# Designing a minibinder against an HPr family phosphocarrier protein

An arginine, long and positively charged, stands on a helix at the binding site of this target, an HPr family phosphocarrier protein from Eubacteriales. Nearby lie a methionine, leucines and serines. The binder is a helical protein of 74 residues. Every structure and outcome here is a prediction, with no binding experiment behind it.

Target: MIVKPITFPNHQPLNRTLAAQVVQTASRFDARVMIRRHQKVVNAKSMLGLLSLDADEQNEMFLVCDGADEEAASAAVLPFFEA

Starting binder: SEEEEKRTVIALMKRDLPDIEGATREDAIRIYNFQVREIGVSPELEEFFNREINKPPKGPGHYYRILKKIIESL

Modelled complex:
């Protein structure tokens, strides 16, 4: 399991274009790809999951990748977010 | 193209509807206002959203069903 701290690009909510790119990229991998913010966990392979995230900077966010190809998944998805 | 991107976004939203079955009222308002309305929502569906979002919830999935009806109509 890989866990990396992340933020939204430019501290703005994901727009629909960026969210679609994240979904399509994450969907290439077998690993579970999730974004965790406080008690909320969303599937990064889910368009509506990603769009449900707001730009609440009061809560830390984490990219979580868990599976056989978790390292490759993390490397591919992490660049969409600021560490 | 802009039209192709819009169709892709809509298709992904429809596919992923089950992922928001637990949506709160706050989630539904945010998703509608910032993500769905900009795509283009008929006046009838906008009135439906404004009416139903202000009603007391009728049980689990109340807000999900509001969003589902609108997103399926895109």
């Amino acid at each position: 399991m890989i866990v990396k701290p992340i933020t939204f690009p430019n501290h703005q909510p994901l727009n629909r274009t960026l969210a679609a790119q994240v979904v399509q990229t994450a969907s290439r991998f077998d690993a579970r790809v999730m974004i965790r913010r406080h008690q909320k966990v969303v599937n990064a392979k889910s368009m509506l999951g990603l769009l449900s995230l707001d730009a609440d900077e009061q809560n830390e966010m984490f990219l979580v990748c868990d599976g056989a190809d978790e390292e490759a998944a993390s490397a591919a998805v992490l660049p969409f977010f600021e560490a | 193209s802009e039209e192709e991107e819009k169709r892709t976004v809509i298709a992904l939203m429809k596919r992923d509807l089950p992922d928001i079955e637990g949506a709160t009222r706050e989630d539904a308002i945010r998703i509608y206002n910032f993500q769905v309305r900009e795509i283009g929502v008929s006046p009838e569906l906008e009135e439906f959203f404004n009416r139903e979002i202000n009603k007391p919830p009728k049980g689990p999935g109340h807000y999900y069903r509001i969003l589902k009806k609108i997103i399926e109509s895109l």

At the start, the binder's first helix lies against target Ser46, Met47 and Leu48, while its second reaches Arg16, Leu51, Ser52 and Asp54. Each variant swaps binder residues in the running best and is compared with it.

## Arg37→Tyr/Pro43→Lys

Q: What does Arg37→Tyr/Pro43→Lys do in helices 2 and 3?

A: It comes out far ahead in the prediction and becomes the running best. Neither position touches the target steadily, before or after, so the effect seems indirect. Binder Glu2 and Glu5 gain salt bridges to target Arg16, and binder Lys6 packs against it. Binder Asp16 stops packing against target Met47, and binder Gln35 loses a hydrogen bond to target Arg16 and contact with Leu51.

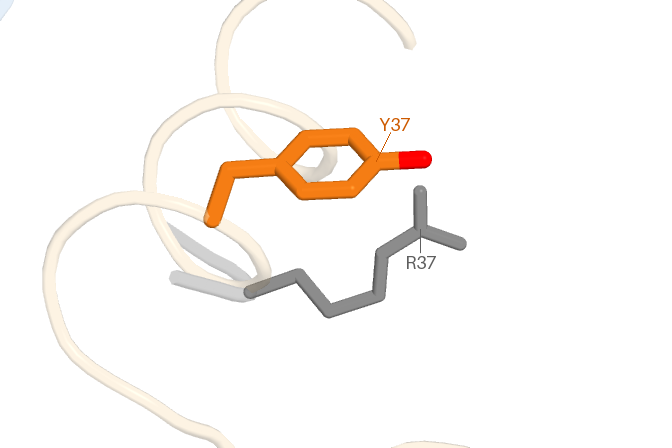
Arg37→Tyr, with the old binder overlaid on the new pose, shows the old side chain in gray and the new in orange, with no target residue (blue in close-ups) near enough to draw. In every panel, a dashed line is a polar contact in that particular model; the text goes by what most predictions agree on, which may be fewer bonds.

## Asp27→Glu/Tyr37→Arg

Q: How does Asp27→Glu/Tyr37→Arg fare in helix 2?

A: It scores far below the running best, with no reliable placement on the target. Binder Asp27 normally forms a salt bridge with target Lys40 and touches Ser52. Glutamate may be too long there, but an earlier swap is also undone.

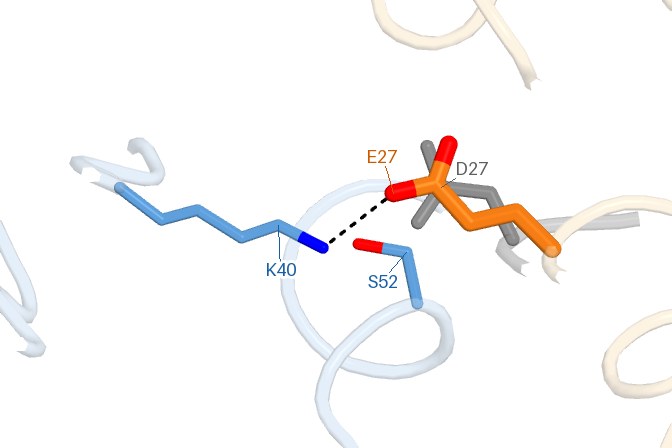
Asp27→Glu with target Lys40 and Ser52.

## Asp27→Leu/Ile39→Glu

Q: What about Asp27→Leu/Ile39→Glu, in the same helix?

A: The pair is computed to be strongly unfavorable, and the pose becomes uncertain. Leucine cannot pair with the charge of target Lys40, a plausible cost. Binder Ile39 only grazes target Arg16 in the running best.

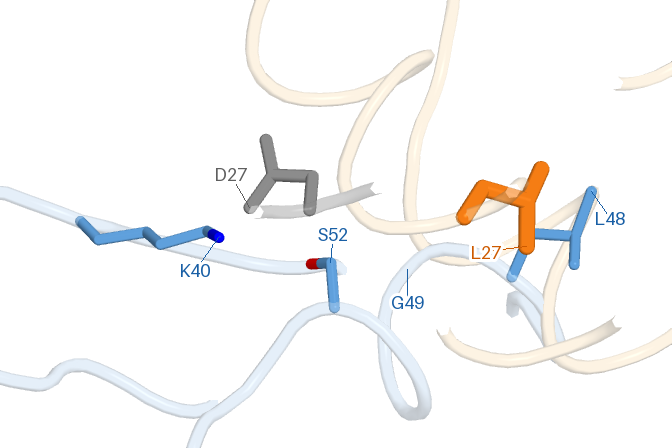
Asp27→Leu, overlaid on the earlier pose, with target Lys40, Leu48 and Ser52.

## Asp16→Gln/Phe34→Met

Q: What happens with Asp16→Gln/Phe34→Met?

A: It is expected to hurt badly, and no dependable complex emerges. In helix 1, binder Asp16 hydrogen-bonds to the backbone of target Met47 and touches Ser46 and Leu48. In helix 2, Phe34 rests against target Arg16 and Leu51. Losing either the short carboxylate or the flat ring could matter.

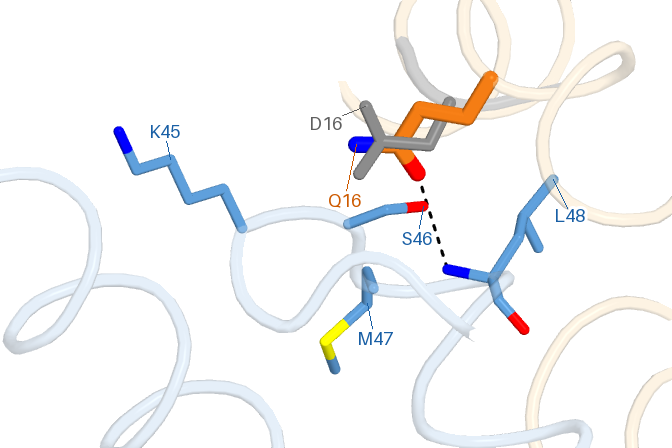
Asp16→Gln with target Ser46, Met47 and Leu48.

## Asp19→Glu/Ile39→Ser

Q: Where does Asp19→Glu/Ile39→Ser land?

A: Far behind in the prediction, without a settled pose. Binder Asp19, in helix 1, hydrogen-bonds to target Ser46, and an extra carbon may misplace its carboxylate. Serine also removes hydrophobic bulk at position 39.

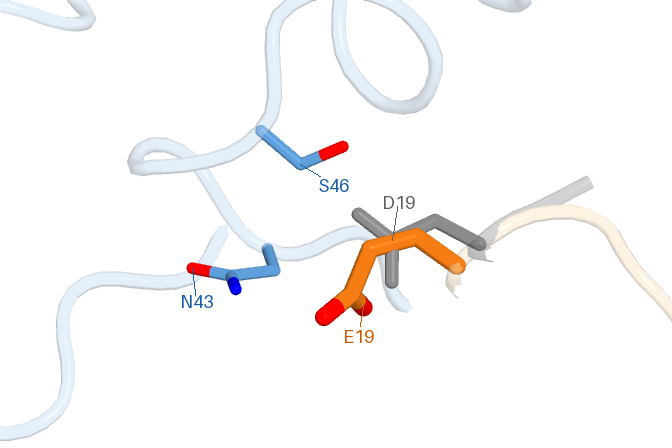
Asp19→Glu with target Asn43 and Ser46.

## Arg15→Tyr/Ile20→Val

Q: How does helix 1 respond to Arg15→Tyr/Ile20→Val?

A: The variant scores far lower and cannot be placed with confidence. Binder Arg15 hydrogen-bonds to the backbone of target Lys45, which a stiff tyrosine may not manage. Valine also shortens a side chain that leans on target Leu48.

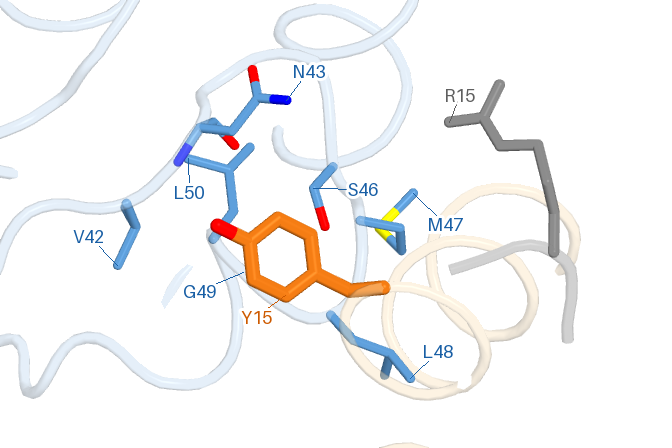
Arg15→Tyr, overlaid on the earlier pose, with target Asn43, Ser46 and Met47.

## Glu5→Leu/Arg15→Tyr

Q: What comes of Glu5→Leu/Arg15→Tyr, also in helix 1?

A: The computed effect is strongly unfavorable. Binder Glu5 has a salt bridge to target Arg16 and a hydrogen bond to Thr17, whereas leucine merely touches Thr17. Binder Tyr15 loses the bond to target Lys45 and finds no lasting contact. Both lost polar links probably count.

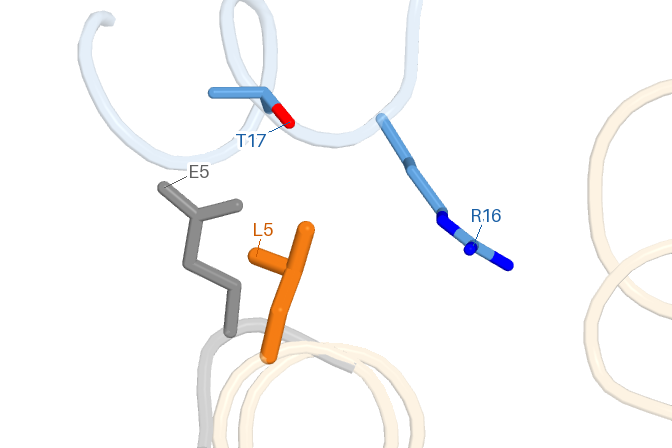
Glu5→Leu with target Arg16 and Thr17.

## Met13→Val/Asp19→Arg

Q: What is the effect of Met13→Val/Asp19→Arg?

A: It falls far behind in the prediction, leaving the docking in doubt. Binder Met13, in helix 1, lies against target Leu48, which valine may not reach. Arginine replaces the partner of target Ser46 with something much longer and oppositely charged.

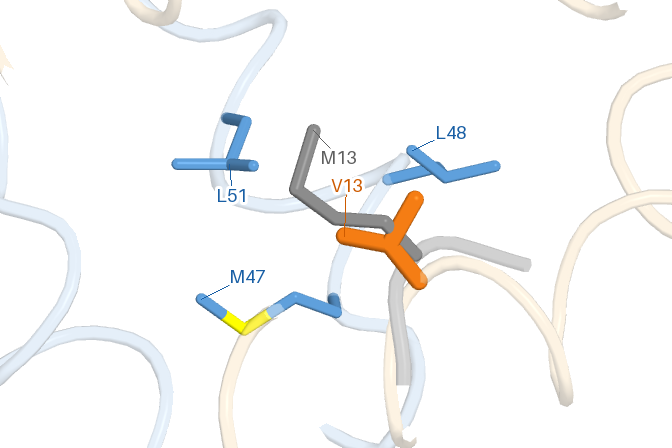
Met13→Val with target Met47, Leu48 and Leu51.

## Met13→Leu/Tyr32→Phe

Q: How does Met13→Leu/Tyr32→Phe compare?

A: It scores far below the running best. Binder Leu13 keeps target Leu48 and adds Met47, while binder Ile31 gains target Leu48 and loses Ser52. Position 32, in helix 2, stays clear of the target. These contacts do not explain the drop.

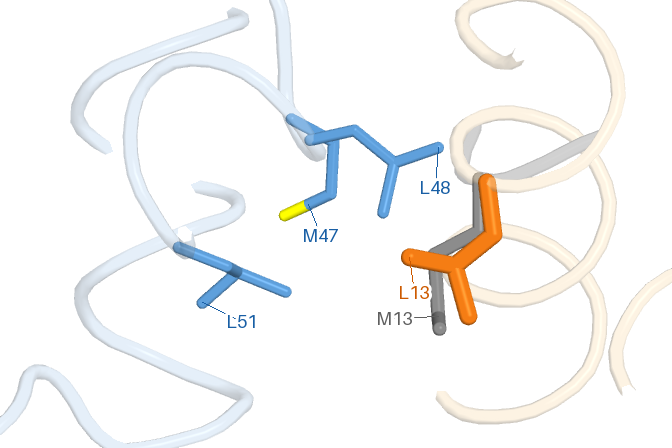
Met13→Leu with target Met47, Leu48 and Leu51.

## Glu2→Met/Glu5→Arg

Q: What does Glu2→Met/Glu5→Arg do at the start of helix 1?

A: It is expected to hurt greatly. Both salt bridges to target Arg16 vanish, and neither new residue holds a contact. Binder Lys6 also stops packing against that arginine, and binder Glu38 loses a hydrogen bond to its backbone. Trading two acids for a neutral and a positive residue likely makes this pocket unwelcoming.

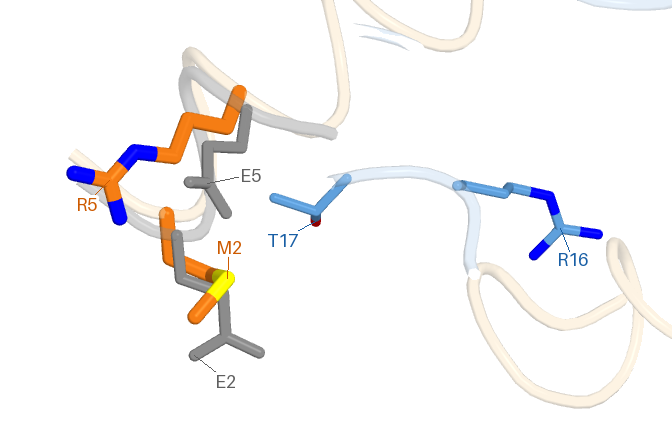
Glu2→Met/Glu5→Arg with target Arg16 and Thr17.

## Val9→Asn/Arg30→Gln

Q: How does Val9→Asn/Arg30→Gln turn out?

A: Far behind in the prediction. In helix 1, Asn9 touches target Arg16 and Met47 as valine does, but is polar. In helix 2, Gln30 escapes the like charge of target Lys40, gives up the salt bridge to Asp54, and shifts its hydrogen bond from the backbone of Ser52 to that of Leu53. Binder Gln35 regains target Leu51, but binder Glu2 and Glu5 lose their salt bridges to target Arg16, and Lys6 its packing there. The lost charge pairs may outweigh the gains.

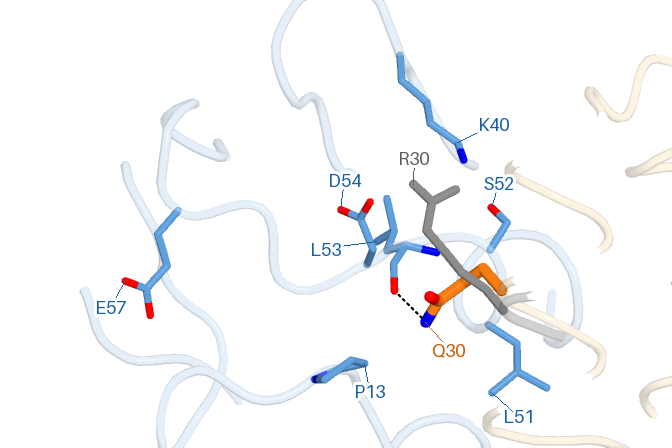
Arg30→Gln with target Lys40, Ser52, Leu53 and Asp54.

## Ile20→Leu/Phe34→Thr

Q: What follows from Ile20→Leu/Phe34→Thr?

A: A large computed penalty, and no trustworthy pose. Threonine is probably too small to span target Arg16 and Leu51 as the ring does, and leucine reshapes the side chain facing target Leu48.

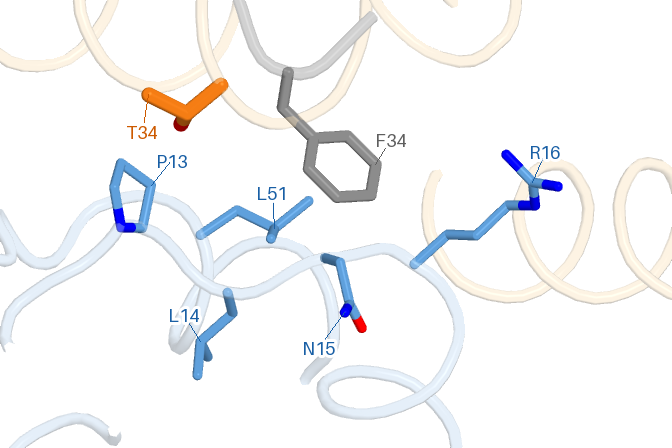
Phe34→Thr, overlaid on the earlier pose, with target Asn15, Arg16 and Leu51.

## Ile20→Leu/Phe34→Leu

Q: And Ile20→Leu/Phe34→Leu?

A: This too scores far lower, its placement unresolved. Hydrophobic bulk at binder position 34 does not rescue the design, though Ile20→Leu, shared with the previous variant, could account for both results.

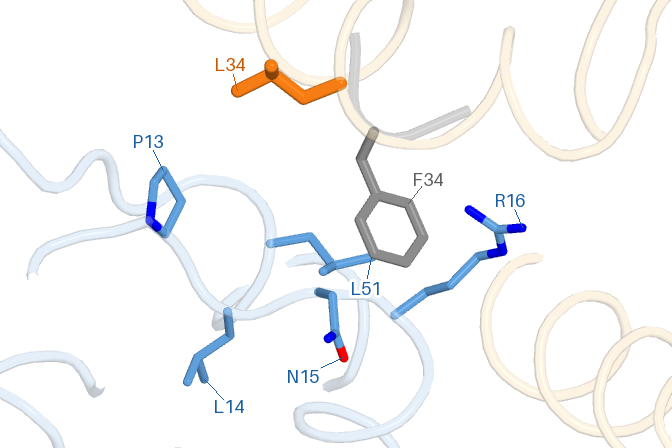
Phe34→Leu with target Asn15, Arg16 and Leu51.

## Met13→Arg/Phe34→Trp

Q: What is predicted for Met13→Arg/Phe34→Trp?

A: It is strongly unfavorable, with no firm binding arrangement. Arginine brings charge to the position facing hydrophobic target Leu48. Tryptophan stays aromatic but may crowd target Arg16 and Leu51.

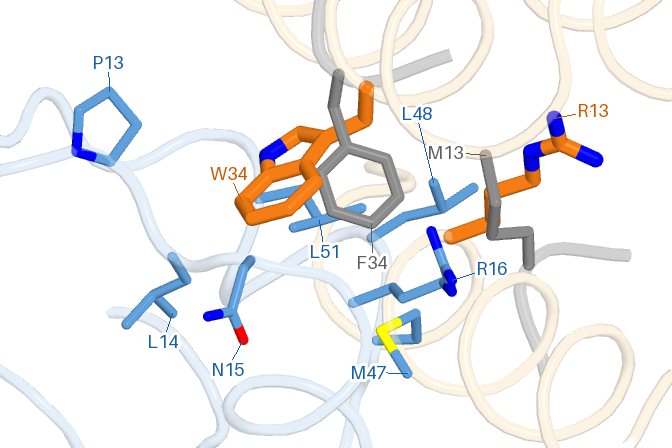
Met13→Arg/Phe34→Trp, overlaid on the earlier pose, with target Arg16, Leu48 and Leu51.

## Glu5→Asn/Glu21→Leu

Q: What does Glu5→Asn/Glu21→Leu bring?

A: It comes out ahead in the prediction and becomes the running best. Binder Asn5 hydrogen-bonds to target Arg16 and packs against it, replacing the salt bridge and the bond to Thr17. An oxygen that accepts a hydrogen bond, which leucine and arginine side chains lack, may thus suffice. Binder position 21, in a loop, has no steady contact either way, yet could share the credit.

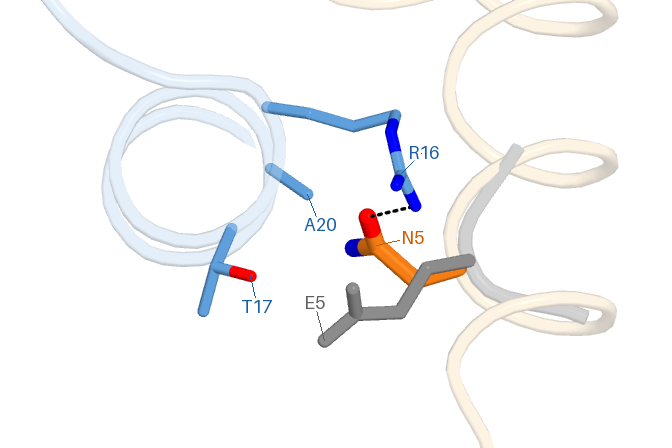
Glu5→Asn with target Arg16, Thr17 and Ala20.

## Asp27→Pro/Glu38→Thr

Q: How does helix 2 take Asp27→Pro/Glu38→Thr?

A: The pair is expected to hurt severely, and the pose is unreliable. Proline removes the partner of target Lys40 and may distort the helix. Binder Glu38 touches target Asn15 and Arg16 and forms backbone hydrogen bonds with the latter, a fit that threonine may be too short to keep.

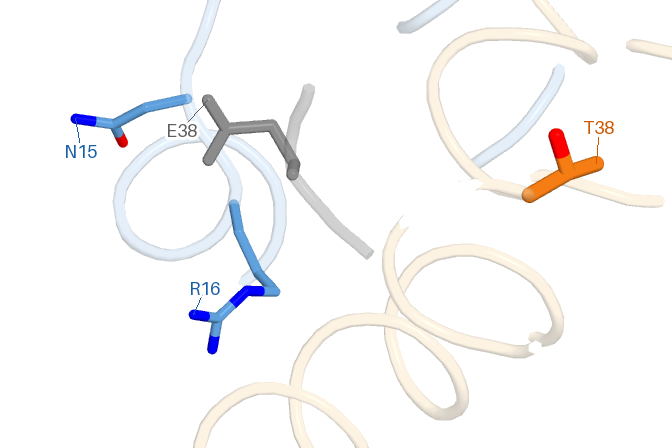
Glu38→Thr, overlaid on the earlier pose, with target Asn15 and Arg16.

## Thr8→Gly/Arg30→Leu

Q: What results from Thr8→Gly/Arg30→Leu?

A: It scores far below the running best and finds no convincing pose. Binder Thr8 only brushes target Gln24, but glycine may loosen helix 1. Leucine offers neither the salt bridge to target Asp54 nor the hydrogen bond to the backbone of Ser52.

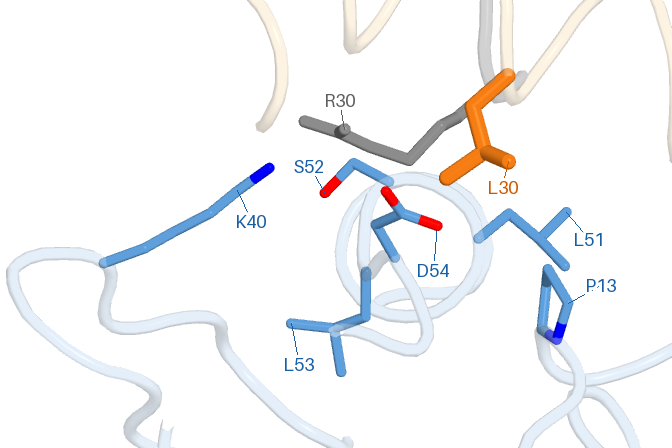
Arg30→Leu with target Lys40, Ser52 and Asp54.

## The resulting design

The best design carries Glu5→Asn/Glu21→Leu/Arg37→Tyr/Pro43→Lys. It scores far above the start, and its interface is predicted with confidence.

Final binder: SEEENKRTVIALMKRDLPDILGATREDAIRIYNFQVYEIGVSKELEEFFNREINKPPKGPGHYYRILKKIIESL

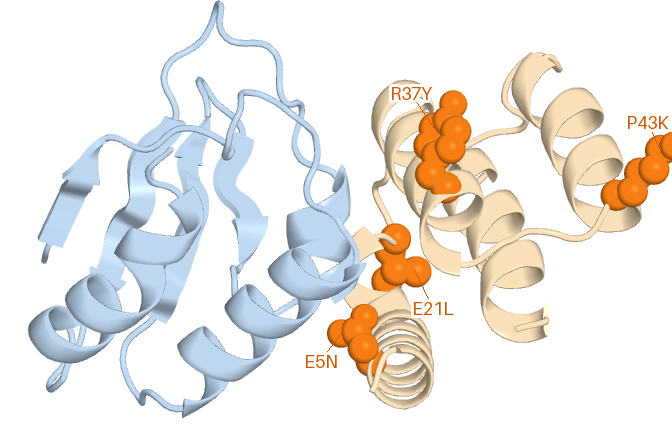
The whole final complex shows the target in pale blue, the binder in pale orange and the changed side chains as orange spheres.

## What this target wants

Because swaps come in pairs, preferences at single positions remain inferences. The predictions favor surrounding target Arg16 with an acid at binder position 2, a hydrogen-bond acceptor at 5, and packing from Lys6, Val9, Phe34 and Glu38. Over target Met47, Leu48 and Leu51 they favor hydrophobic side chains: binder Val9, Leu12, Met13, Leu17, Ile20, Ile31, Phe34 and Ile71.

Around that patch, they favor short acids at binder positions 16, 19 and 27, facing the target's Met47 backbone, Ser46 and Lys40 respectively. Binder Arg15 serves the target's Lys45 backbone, and binder Arg30 pairs with target Asp54.

The predictions argue against stripping the polar partners from target Arg16, putting charge against Leu48, lengthening the aspartates or replacing binder Phe34. Even conservative swaps appear in variants that score far lower, while both improved variants include changes outside the contact surface.